Target, protein TusB from Cronobacter sakazakii: MLYTLSRSPWQVDIHALLRLVRSGDDILLMQNGVVAALHDSRYVAVLLASPARVVALENDVEARGLVAQISSSIDTISYTEFVNLTVKHASQMAW

Starting binder, a nanobody (VHH): EVQLVESGGGLVKPGGSLRLSCAASGFTLSDYIMAWFRQAPGKEREFVSAIREDGFTNYARSVKGRFTISRDNAKNSLYLQMNSLRAEDTAVYYCAAIDDYGDLFRVGPQIYWGQGTLVTVSS

Predicted structure:
Amino acid sequence: MLYTLSRSPWQVDIHALLRLVRSGDDILLMQNGVVAALHDSRYVAVLLASPARVVALENDVEARGLVAQISSSIDTISYTEFVNLTVKHASQMAW
Amino acid sequence: EVQLVESGGGLVKPGGSLRLSCAASGFTLSDYIMAWFRQAPGKEREFVSAIREDGFTNYARSVKGRFTISRDNAKNSLYLQMNSLRAEDTAVYYCAAIDDYGDLFRVGPQIYWGQGTLVTVSS
Repeated sequence: MLYTLSRSPWQVDIHALLRLVRSGDDILLMQNGVVAALHDSRYVAVLLASPARVVALENDVEARGLVAQISSSIDTISYTEFVNLTVKHASQMAW
Repeated sequence: EVQLVESGGGLVKPGGSLRLSCAASGFTLSDYIMAWFRQAPGKEREFVSAIREDGFTNYARSVKGRFTISRDNAKNSLYLQMNSLRAEDTAVYYCAAIDDYGDLFRVGPQIYWGQGTLVTVSS
């Protein structure tokens, strides 16, 4: 499953997401969801404890001026890589 | 008071093994997502492994197959068995208890950290 987080992390149920994700799933932080990837955010540790790979959309990070503030533990991906994630997974869910 | 106390760190040669322990007090360890993180000099803290309340385990790609997370609920303790150690595994290892429900005001999850235990892998 590909999970997309497009809203600020305090506006979504992170607990429920962590209970649903499995090994092989991807969590994509996009739009305002990239704030969850800030290096001093408590959300980084929580998301990285999940079995899913966590990535942030590079374009949305850049658009918000956050490049220098993204945790080095979370990869940023290009739009091309995002398209590849949508092909990799049979389904996706907006969280 | 919630406390996490790590032990078992030390100096080991490449290819060797170590077992880290984390004794929890002030809470029931099995009610939380428990995790190991590590921080190498000059780097930020990175995920190593986690075990969920239901027993599901997860590992960073760099340690999968070499490290094993486990817990002993009777001793309220978390463990990390580290085999086939490499120089790049040198770091301070932290035990973490993750409360992913957030607090009463929905300000997000809380994480309780131990003080860390140093693992040095060197010839």

Residues are numbered sequentially along each chain, not by an antibody scheme. The site centred on a helical stretch of TusB, R42 to A49, and the loop after it. Binder framework residues F37 and F47 lay against target A45, L48 and A49, while CDR2 met target L18 and A49 to P51. CDR3 reached target H15, L18, R42, Y43 and V46, and binder E44 hydrogen-bonded to target S72.

All structures and outcomes here came from computation, and none was measured.

## Design 1: N58K and V107T

Binder N58, in CDR2, hydrogen-bonded to the backbone of target S50 and rested on P51, while binder V107, in CDR3, grazed target R42 and Y43. Together, N58K and V107T were predicted to benefit binding, and the design became the current lead.

K58 hydrogen-bonded to the backbone of target L48, S50 and A52 and lay against L48, whereas T107 only brushed target R42. Lysine's amine may suit the carbonyls exposed at the end of the helix, although the paired change left the credit unassigned.

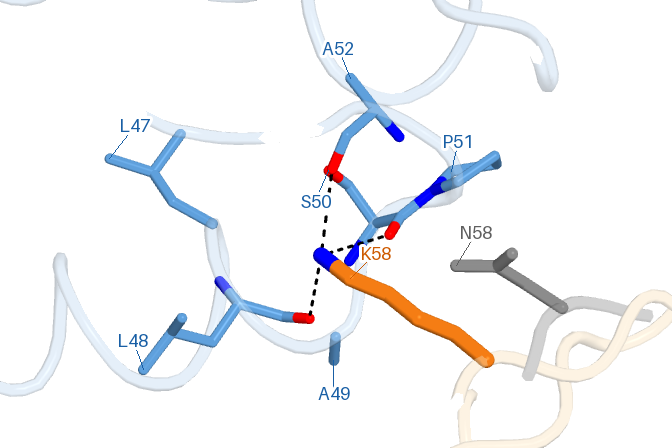
N58K beside target L47 to A52, with the old side chain gray, the new one orange and target residues blue. These views use one predicted model apiece and draw its polar contacts as dashes; the text counts only contacts that most of the models share.

## Design 2: T107W and P109Q

In CDR3, T107 brushed target R42, and P109 sat against target Y43 and V46. Honestly, the mutant carrying T107W and P109Q looked like a step backward in the prediction, and the current lead stayed.

No reliable binding pose emerged. The bulk of tryptophan or the loss of proline's compact ring could have been responsible.

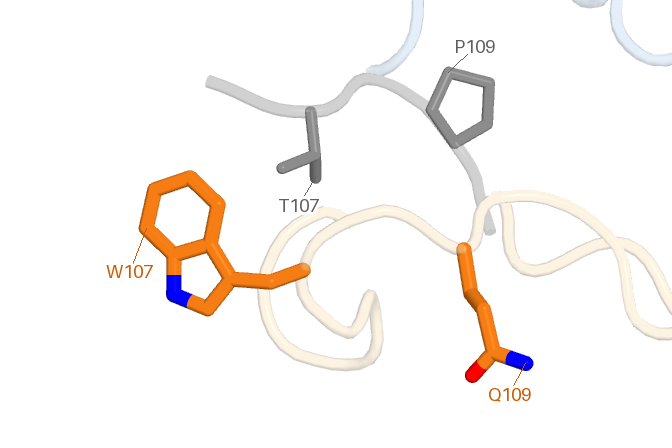
T107W and P109Q, with the previous binder laid onto the new pose.

## Design 3: L104T

Binder L104, in CDR3, had no lasting contact with TusB. L104T yielded a slightly tighter predicted binder, which became the current lead.

T104 lightly touched target V12 to H15 and Y43, and binder R52 gained a hydrogen bond to the backbone of target A49. A small polar side chain may sit more easily than leucine along this partly polar edge.

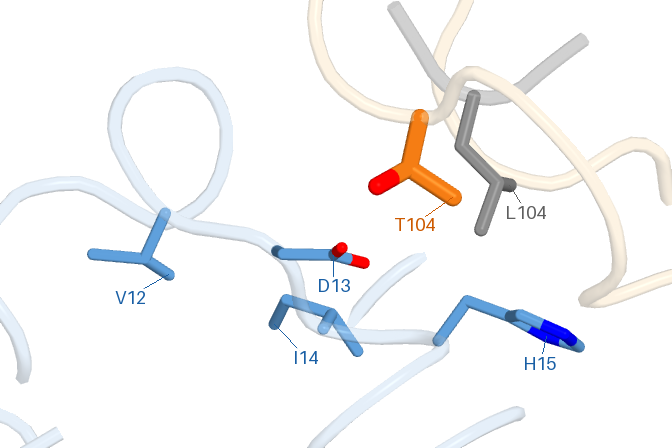
L104T beside target V12, D13, I14 and H15.

## Design 4: D100T

Binder D100, in CDR3, made a backbone hydrogen bond to target H15 and leaned on V46. Compared with the current lead, D100T was predicted to reduce affinity slightly and was dropped.

T100 made backbone hydrogen bonds to target H15 and R19 and contacted L18. Binder R52 came near the like-charged target R22, and binder P109 lost its backbone hydrogen bond to target R42. This mix of gains and losses offered no clear cause.

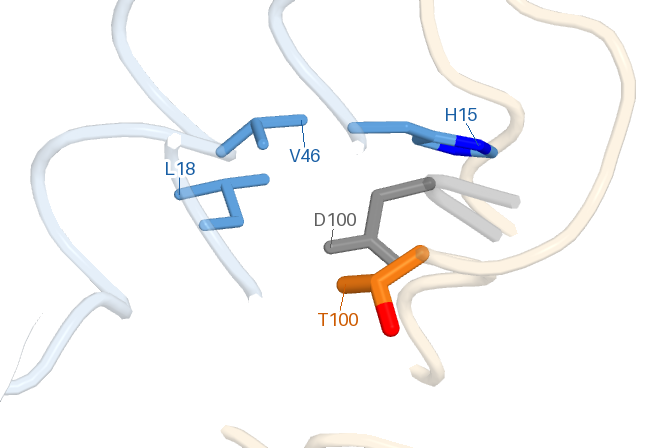
D100T beside target H15, L18 and V46.

## Design 5: I98F

Binder I98, at the start of CDR3, nestled against target A45 and V46. If I had to sum up the prediction for I98F in a word, it would be worse, and by a wide margin. The current lead stayed.

The complex could not be modelled with confidence. Since phenylalanine is also hydrophobic, the likely problem was fitting a large, rigid ring against the helix.

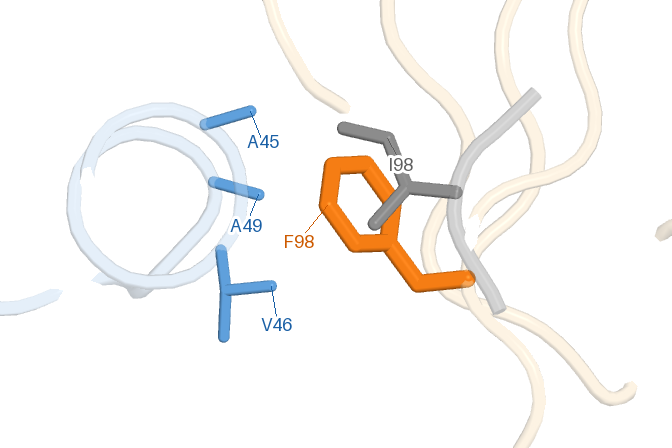
I98F beside target A45, V46 and A49.

## Design 6: K58L

Binder K58 hydrogen-bonded to the backbone of target L48, S50 and A52. With K58L, the modelled interaction was severely undermined, so lysine was retained.

There was no dependable pose to inspect. Leucine's side chain cannot donate hydrogen bonds, and it probably left the carbonyls at the helix end without a partner.

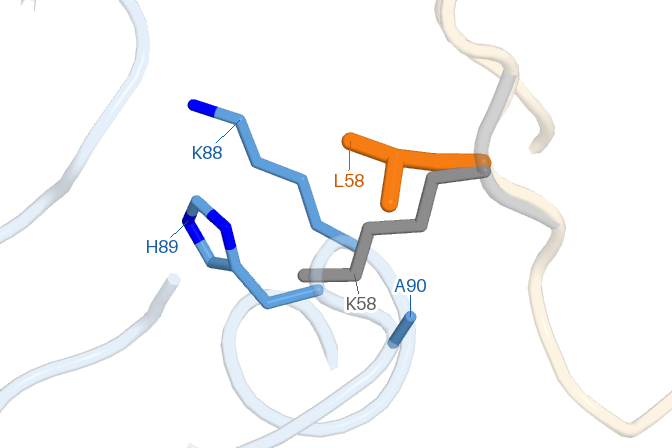
K58L with the previous binder laid onto the new pose, near target K88, H89 and A90.

## Design 7: Y101T

Binder Y101, in CDR3, only skimmed target H15. Relative to the current lead, Y101T was predicted to be neutral for binding and was not adopted.

T101 skimmed the same histidine, and a few contacts elsewhere dropped away at no evident cost. The aromatic ring seemed to contribute little in this background.

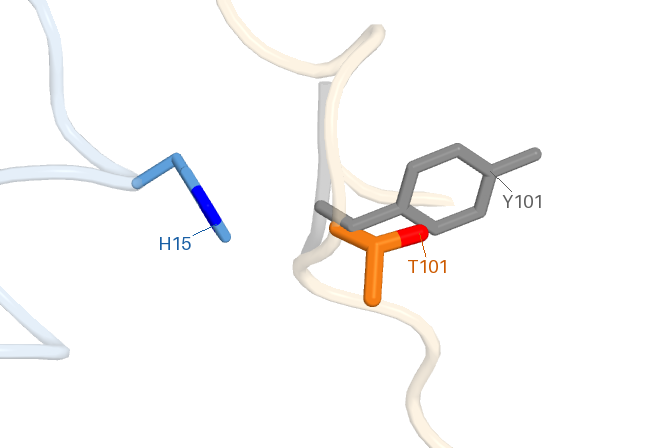
Y101T beside target H15.

## Design 8: P109A

Binder P109 lay against target R42, Y43 and V46, with a backbone hydrogen bond to R42. The P109A mutant looked like a large step backward in the modelling and was discarded.

No convincing pose was found. This substitution isolated the proline, whose ring probably both fills the space among those side chains and holds CDR3 in shape. Its loss could also account for design 2, although the effect of T107W remained unknown.

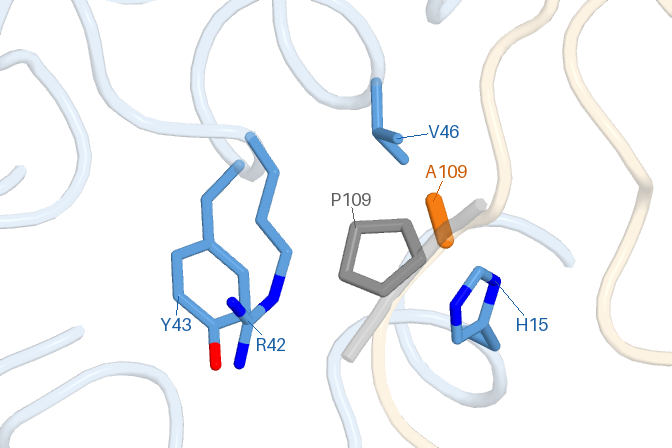
P109A beside target H15, R42, Y43 and V46.

## Design 9: F105W

Binder F105, in CDR3, rested on target Q11, V12 and D13. F105W yielded a binder predicted to be about equivalent to the current lead, which was kept.

W105 made only glancing contacts with target W10, V12, D13, H15 and Y43, while binder T104 gained a hydrogen bond to target H15. The larger ring apparently found no pocket to fill.

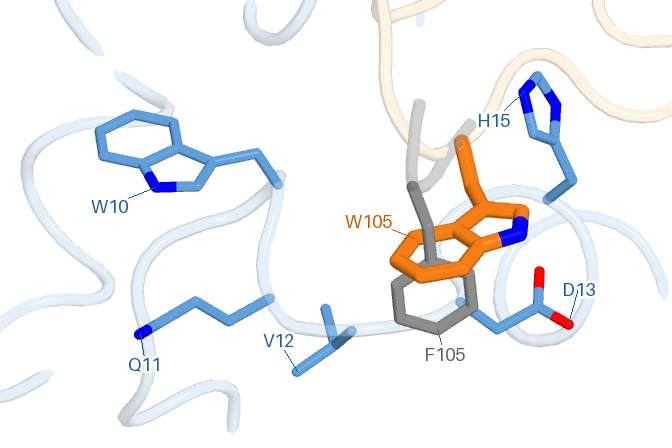
F105W beside target W10, Q11, V12, D13 and H15.

## Design 10: D100N

Binder D100 met target H15 through a backbone hydrogen bond and also touched V46. D100N was predicted to preserve affinity, and the current lead was unchanged.

N100 kept the backbone bond, added a side-chain hydrogen bond to target H15 and lay against H15 and L18. Losses elsewhere may have offset these gains. Because asparagine is close to aspartate in shape, the negative charge appeared dispensable.

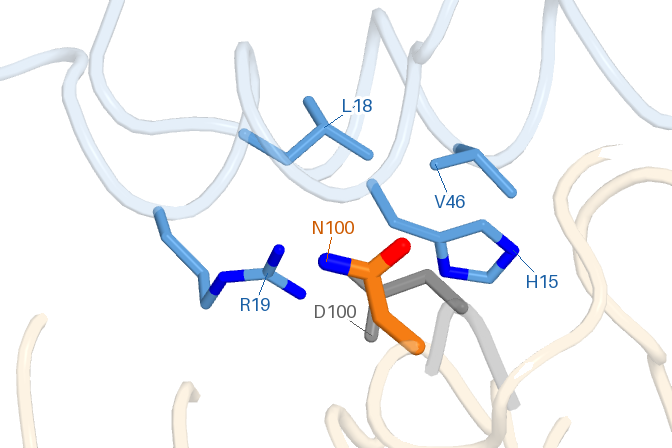
D100N beside target H15, L18, R19 and V46.

## Design 11: I111K

Binder I111, late in CDR3, leaned on target R42. Summed up briefly, the computed outcome for I111K was far worse, and isoleucine stayed.

The binder could not be placed reliably. Lysine would bring a positive charge next to the target arginine and remove a branched hydrophobic surface, and either could explain the loss.

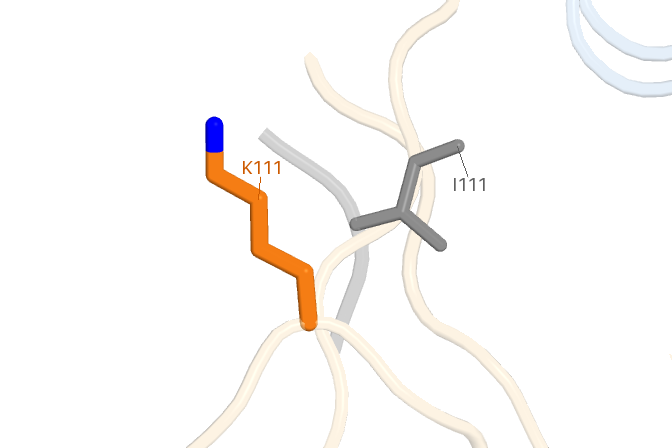
I111K, with the previous binder laid onto the new pose.

## Design 12: K58N and T104L

Binder K58 engaged the backbone of target L48, S50 and A52, and binder T104 grazed target V12 to H15 and Y43. K58N and T104L restored both starting residues. Due to the pair, the predicted interaction was undermined, and the current lead stood.

N58 hydrogen-bonded to the backbone of target L48 and S50 but lacked the bond to A52 and the packing against L48. L104 made no sustained contact. Asparagine's shorter reach plausibly mattered, but the two reversions were not separated here.

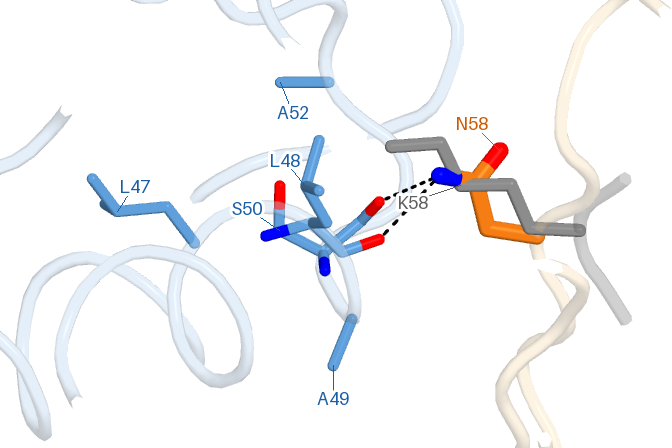
K58N beside target L47, L48, A49, S50 and A52.

## Design 13: D100I

D100I put a hydrophobic side chain in place of the binder aspartate that contacted target H15 and V46. It was computed to be neutral for binding and was not carried forward.

I100 lay against target H15, L18 and R19, with a backbone hydrogen bond to R19. Binder R52 again approached target R22, and isoleucine is beta-branched like threonine, so neither feature alone explained the slight loss with D100T. The position seemed broadly tolerant.

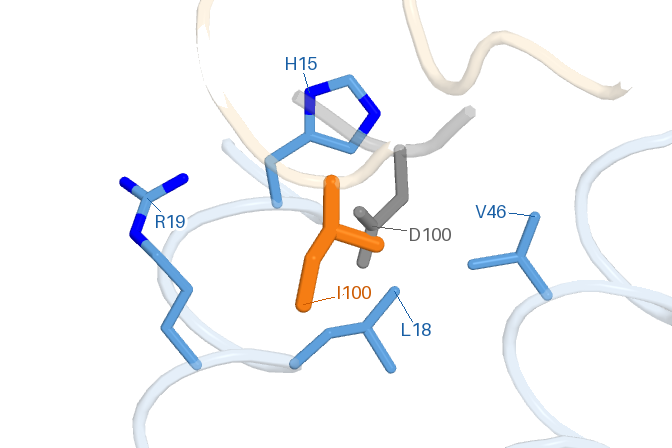
D100I beside target H15, L18, R19 and V46.

## Design 14: F56Q

Binder F56, in CDR2, covered target S23 and P51. Honestly, the F56Q mutant looked like a wash in the prediction, so phenylalanine remained.

Q56 rested on target R22 and hydrogen-bonded to the backbone of S23, while binder R52 gained bonds to the backbone of target L18 and R19. These polar contacts may have compensated for the lost ring.

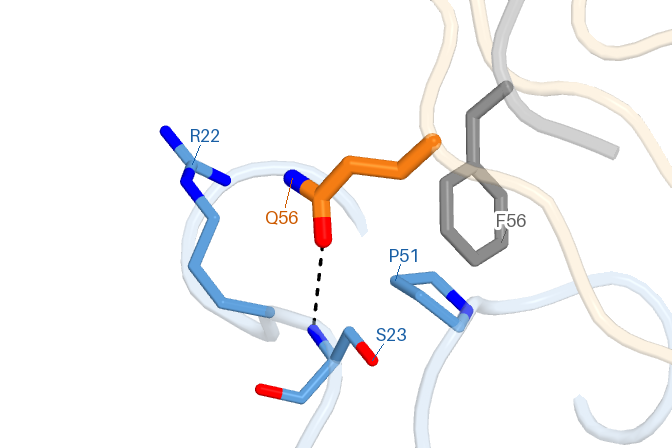
F56Q beside target R22, S23 and P51.

## Design 15: F105L

Binder F105 lay along target Q11, V12 and D13. F105L yielded a binder expected to hold TusB about as well as the current lead, and it was not adopted.

L105 contacted target D13 and H15. With leucine and tryptophan both tolerated, this edge seemed to need neither an aromatic ring nor an exact size.

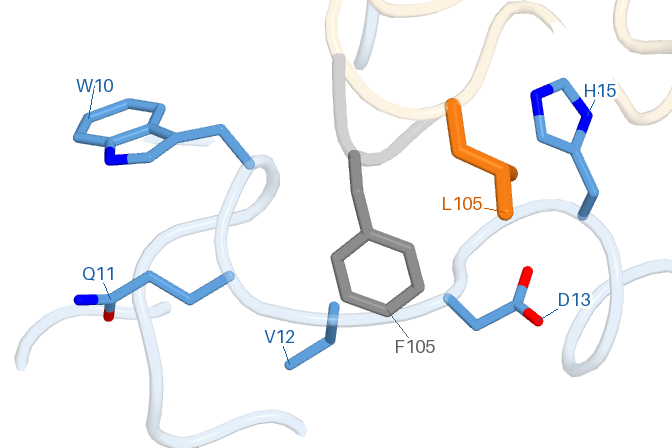
F105L beside target W10, Q11, V12, D13 and H15.

## Design 16: G102P

Binder G102, in CDR3, made only faint contact with target H15. G102P was predicted to enhance affinity, and the design became the current lead.

P102 had no persistent target contact, but its neighbour Y101 now settled against target H15. Proline restricts a backbone that glycine leaves flexible, so the benefit may have come from holding the loop in a shape suited to binding.

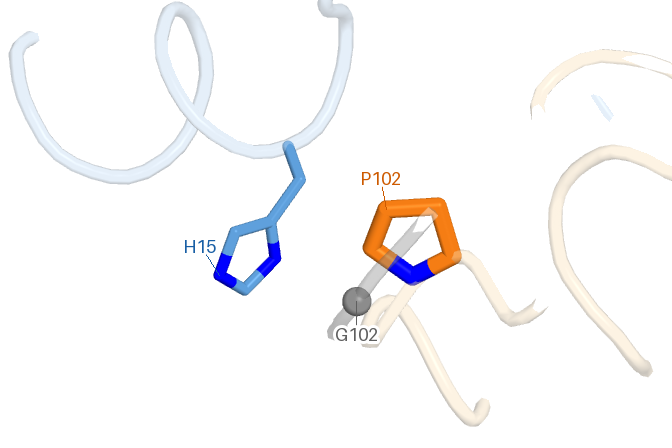
G102P beside target H15.

## Design 17: F56S and G108H

Binder F56 covered target S23 and P51, and binder G108, in CDR3, grazed target Y43. In a word, the prediction for F56S with G108H was worse. Neither was kept.

S56 lost steady contact with TusB, whereas H108 lay against target W10, R42 and Y43 and hydrogen-bonded to Y43. Binder P109 lost its hold on target R42. Either the uncovered patch at CDR2 or a disturbed P109 could have outweighed the histidine's new contacts.

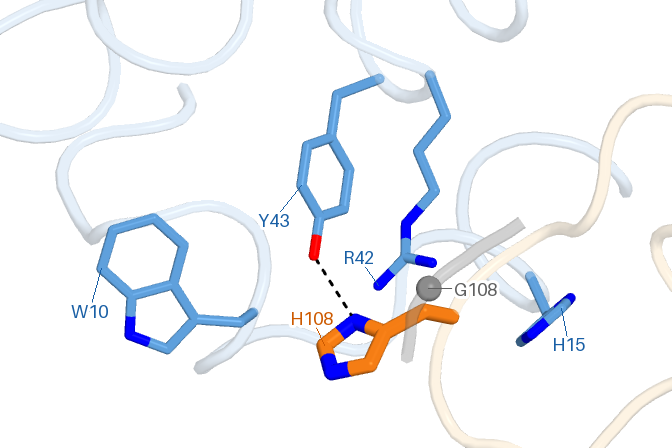
G108H beside target W10, H15, R42 and Y43.

## Design 18: R106S

Binder R106, in CDR3, had no stable contact with the target. With R106S, the modelled interaction was essentially undisturbed, and the current lead was retained.

S106 did not engage TusB either. Small gains elsewhere, including a backbone hydrogen bond from binder T107 to target Y43, made no evident difference. The side chain probably faced solvent.

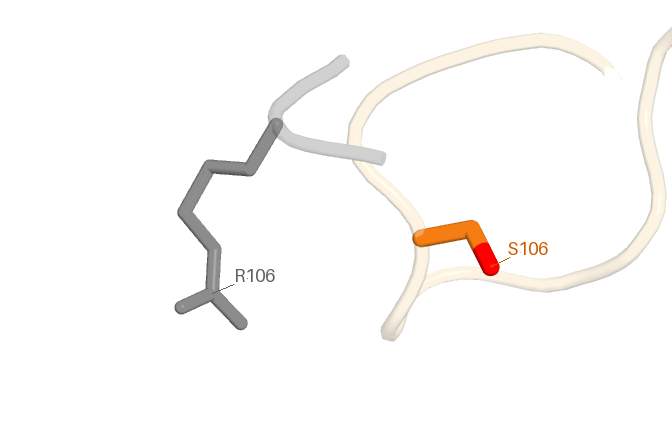
R106S, with the previous binder laid onto the new pose.

## Overall best design

The best design was design 16, carrying N58K, G102P, L104T and V107T. It was predicted to bind far better than the starting nanobody, with moderate confidence in the modelled interface.

Final sequence: EVQLVESGGGLVKPGGSLRLSCAASGFTLSDYIMAWFRQAPGKEREFVSAIREDGFTKYARSVKGRFTISRDNAKNSLYLQMNSLRAEDTAVYYCAAIDDYPDTFRTGPQIYWGQGTLVTVSS

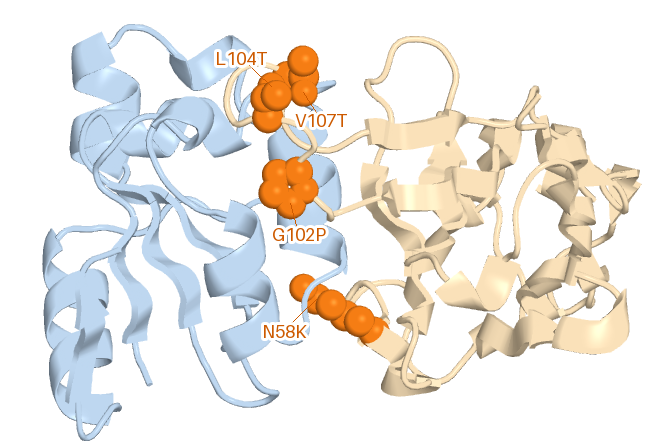
The whole final complex, with TusB pale blue, the binder pale orange and the side chains that differ from the start as orange spheres.

## What TusB wants from a binder

The predictions favored closely fitting nonpolar side chains against the target helix from R42 to A49: binder I98 on V46, P109 among R42, Y43 and V46, and I111 on R42. At the helix end they favored a long hydrogen-bond donor, binder K58, reaching the backbone of target L48, S50 and A52. Binder F37, F47 and A50 also covered the helix, binder E44 bonded to target S72, and binder R61 formed a salt bridge with target D75, but these positions were never varied.

Within CDR3, the predictions favored proline at 102, probably for loop shape, and slightly favored threonine at 104. Binder positions 100, 101, 105 and 106 accepted the substitutions tried with little or no change, and position 56 accepted either phenylalanine or glutamine.

They disfavored a bulky ring at binder position 98, leucine at 58, removal of the proline at 109 and a positive charge at 111, beside target R42. Extra contacts around the rim were not enough on their own to improve predicted binding.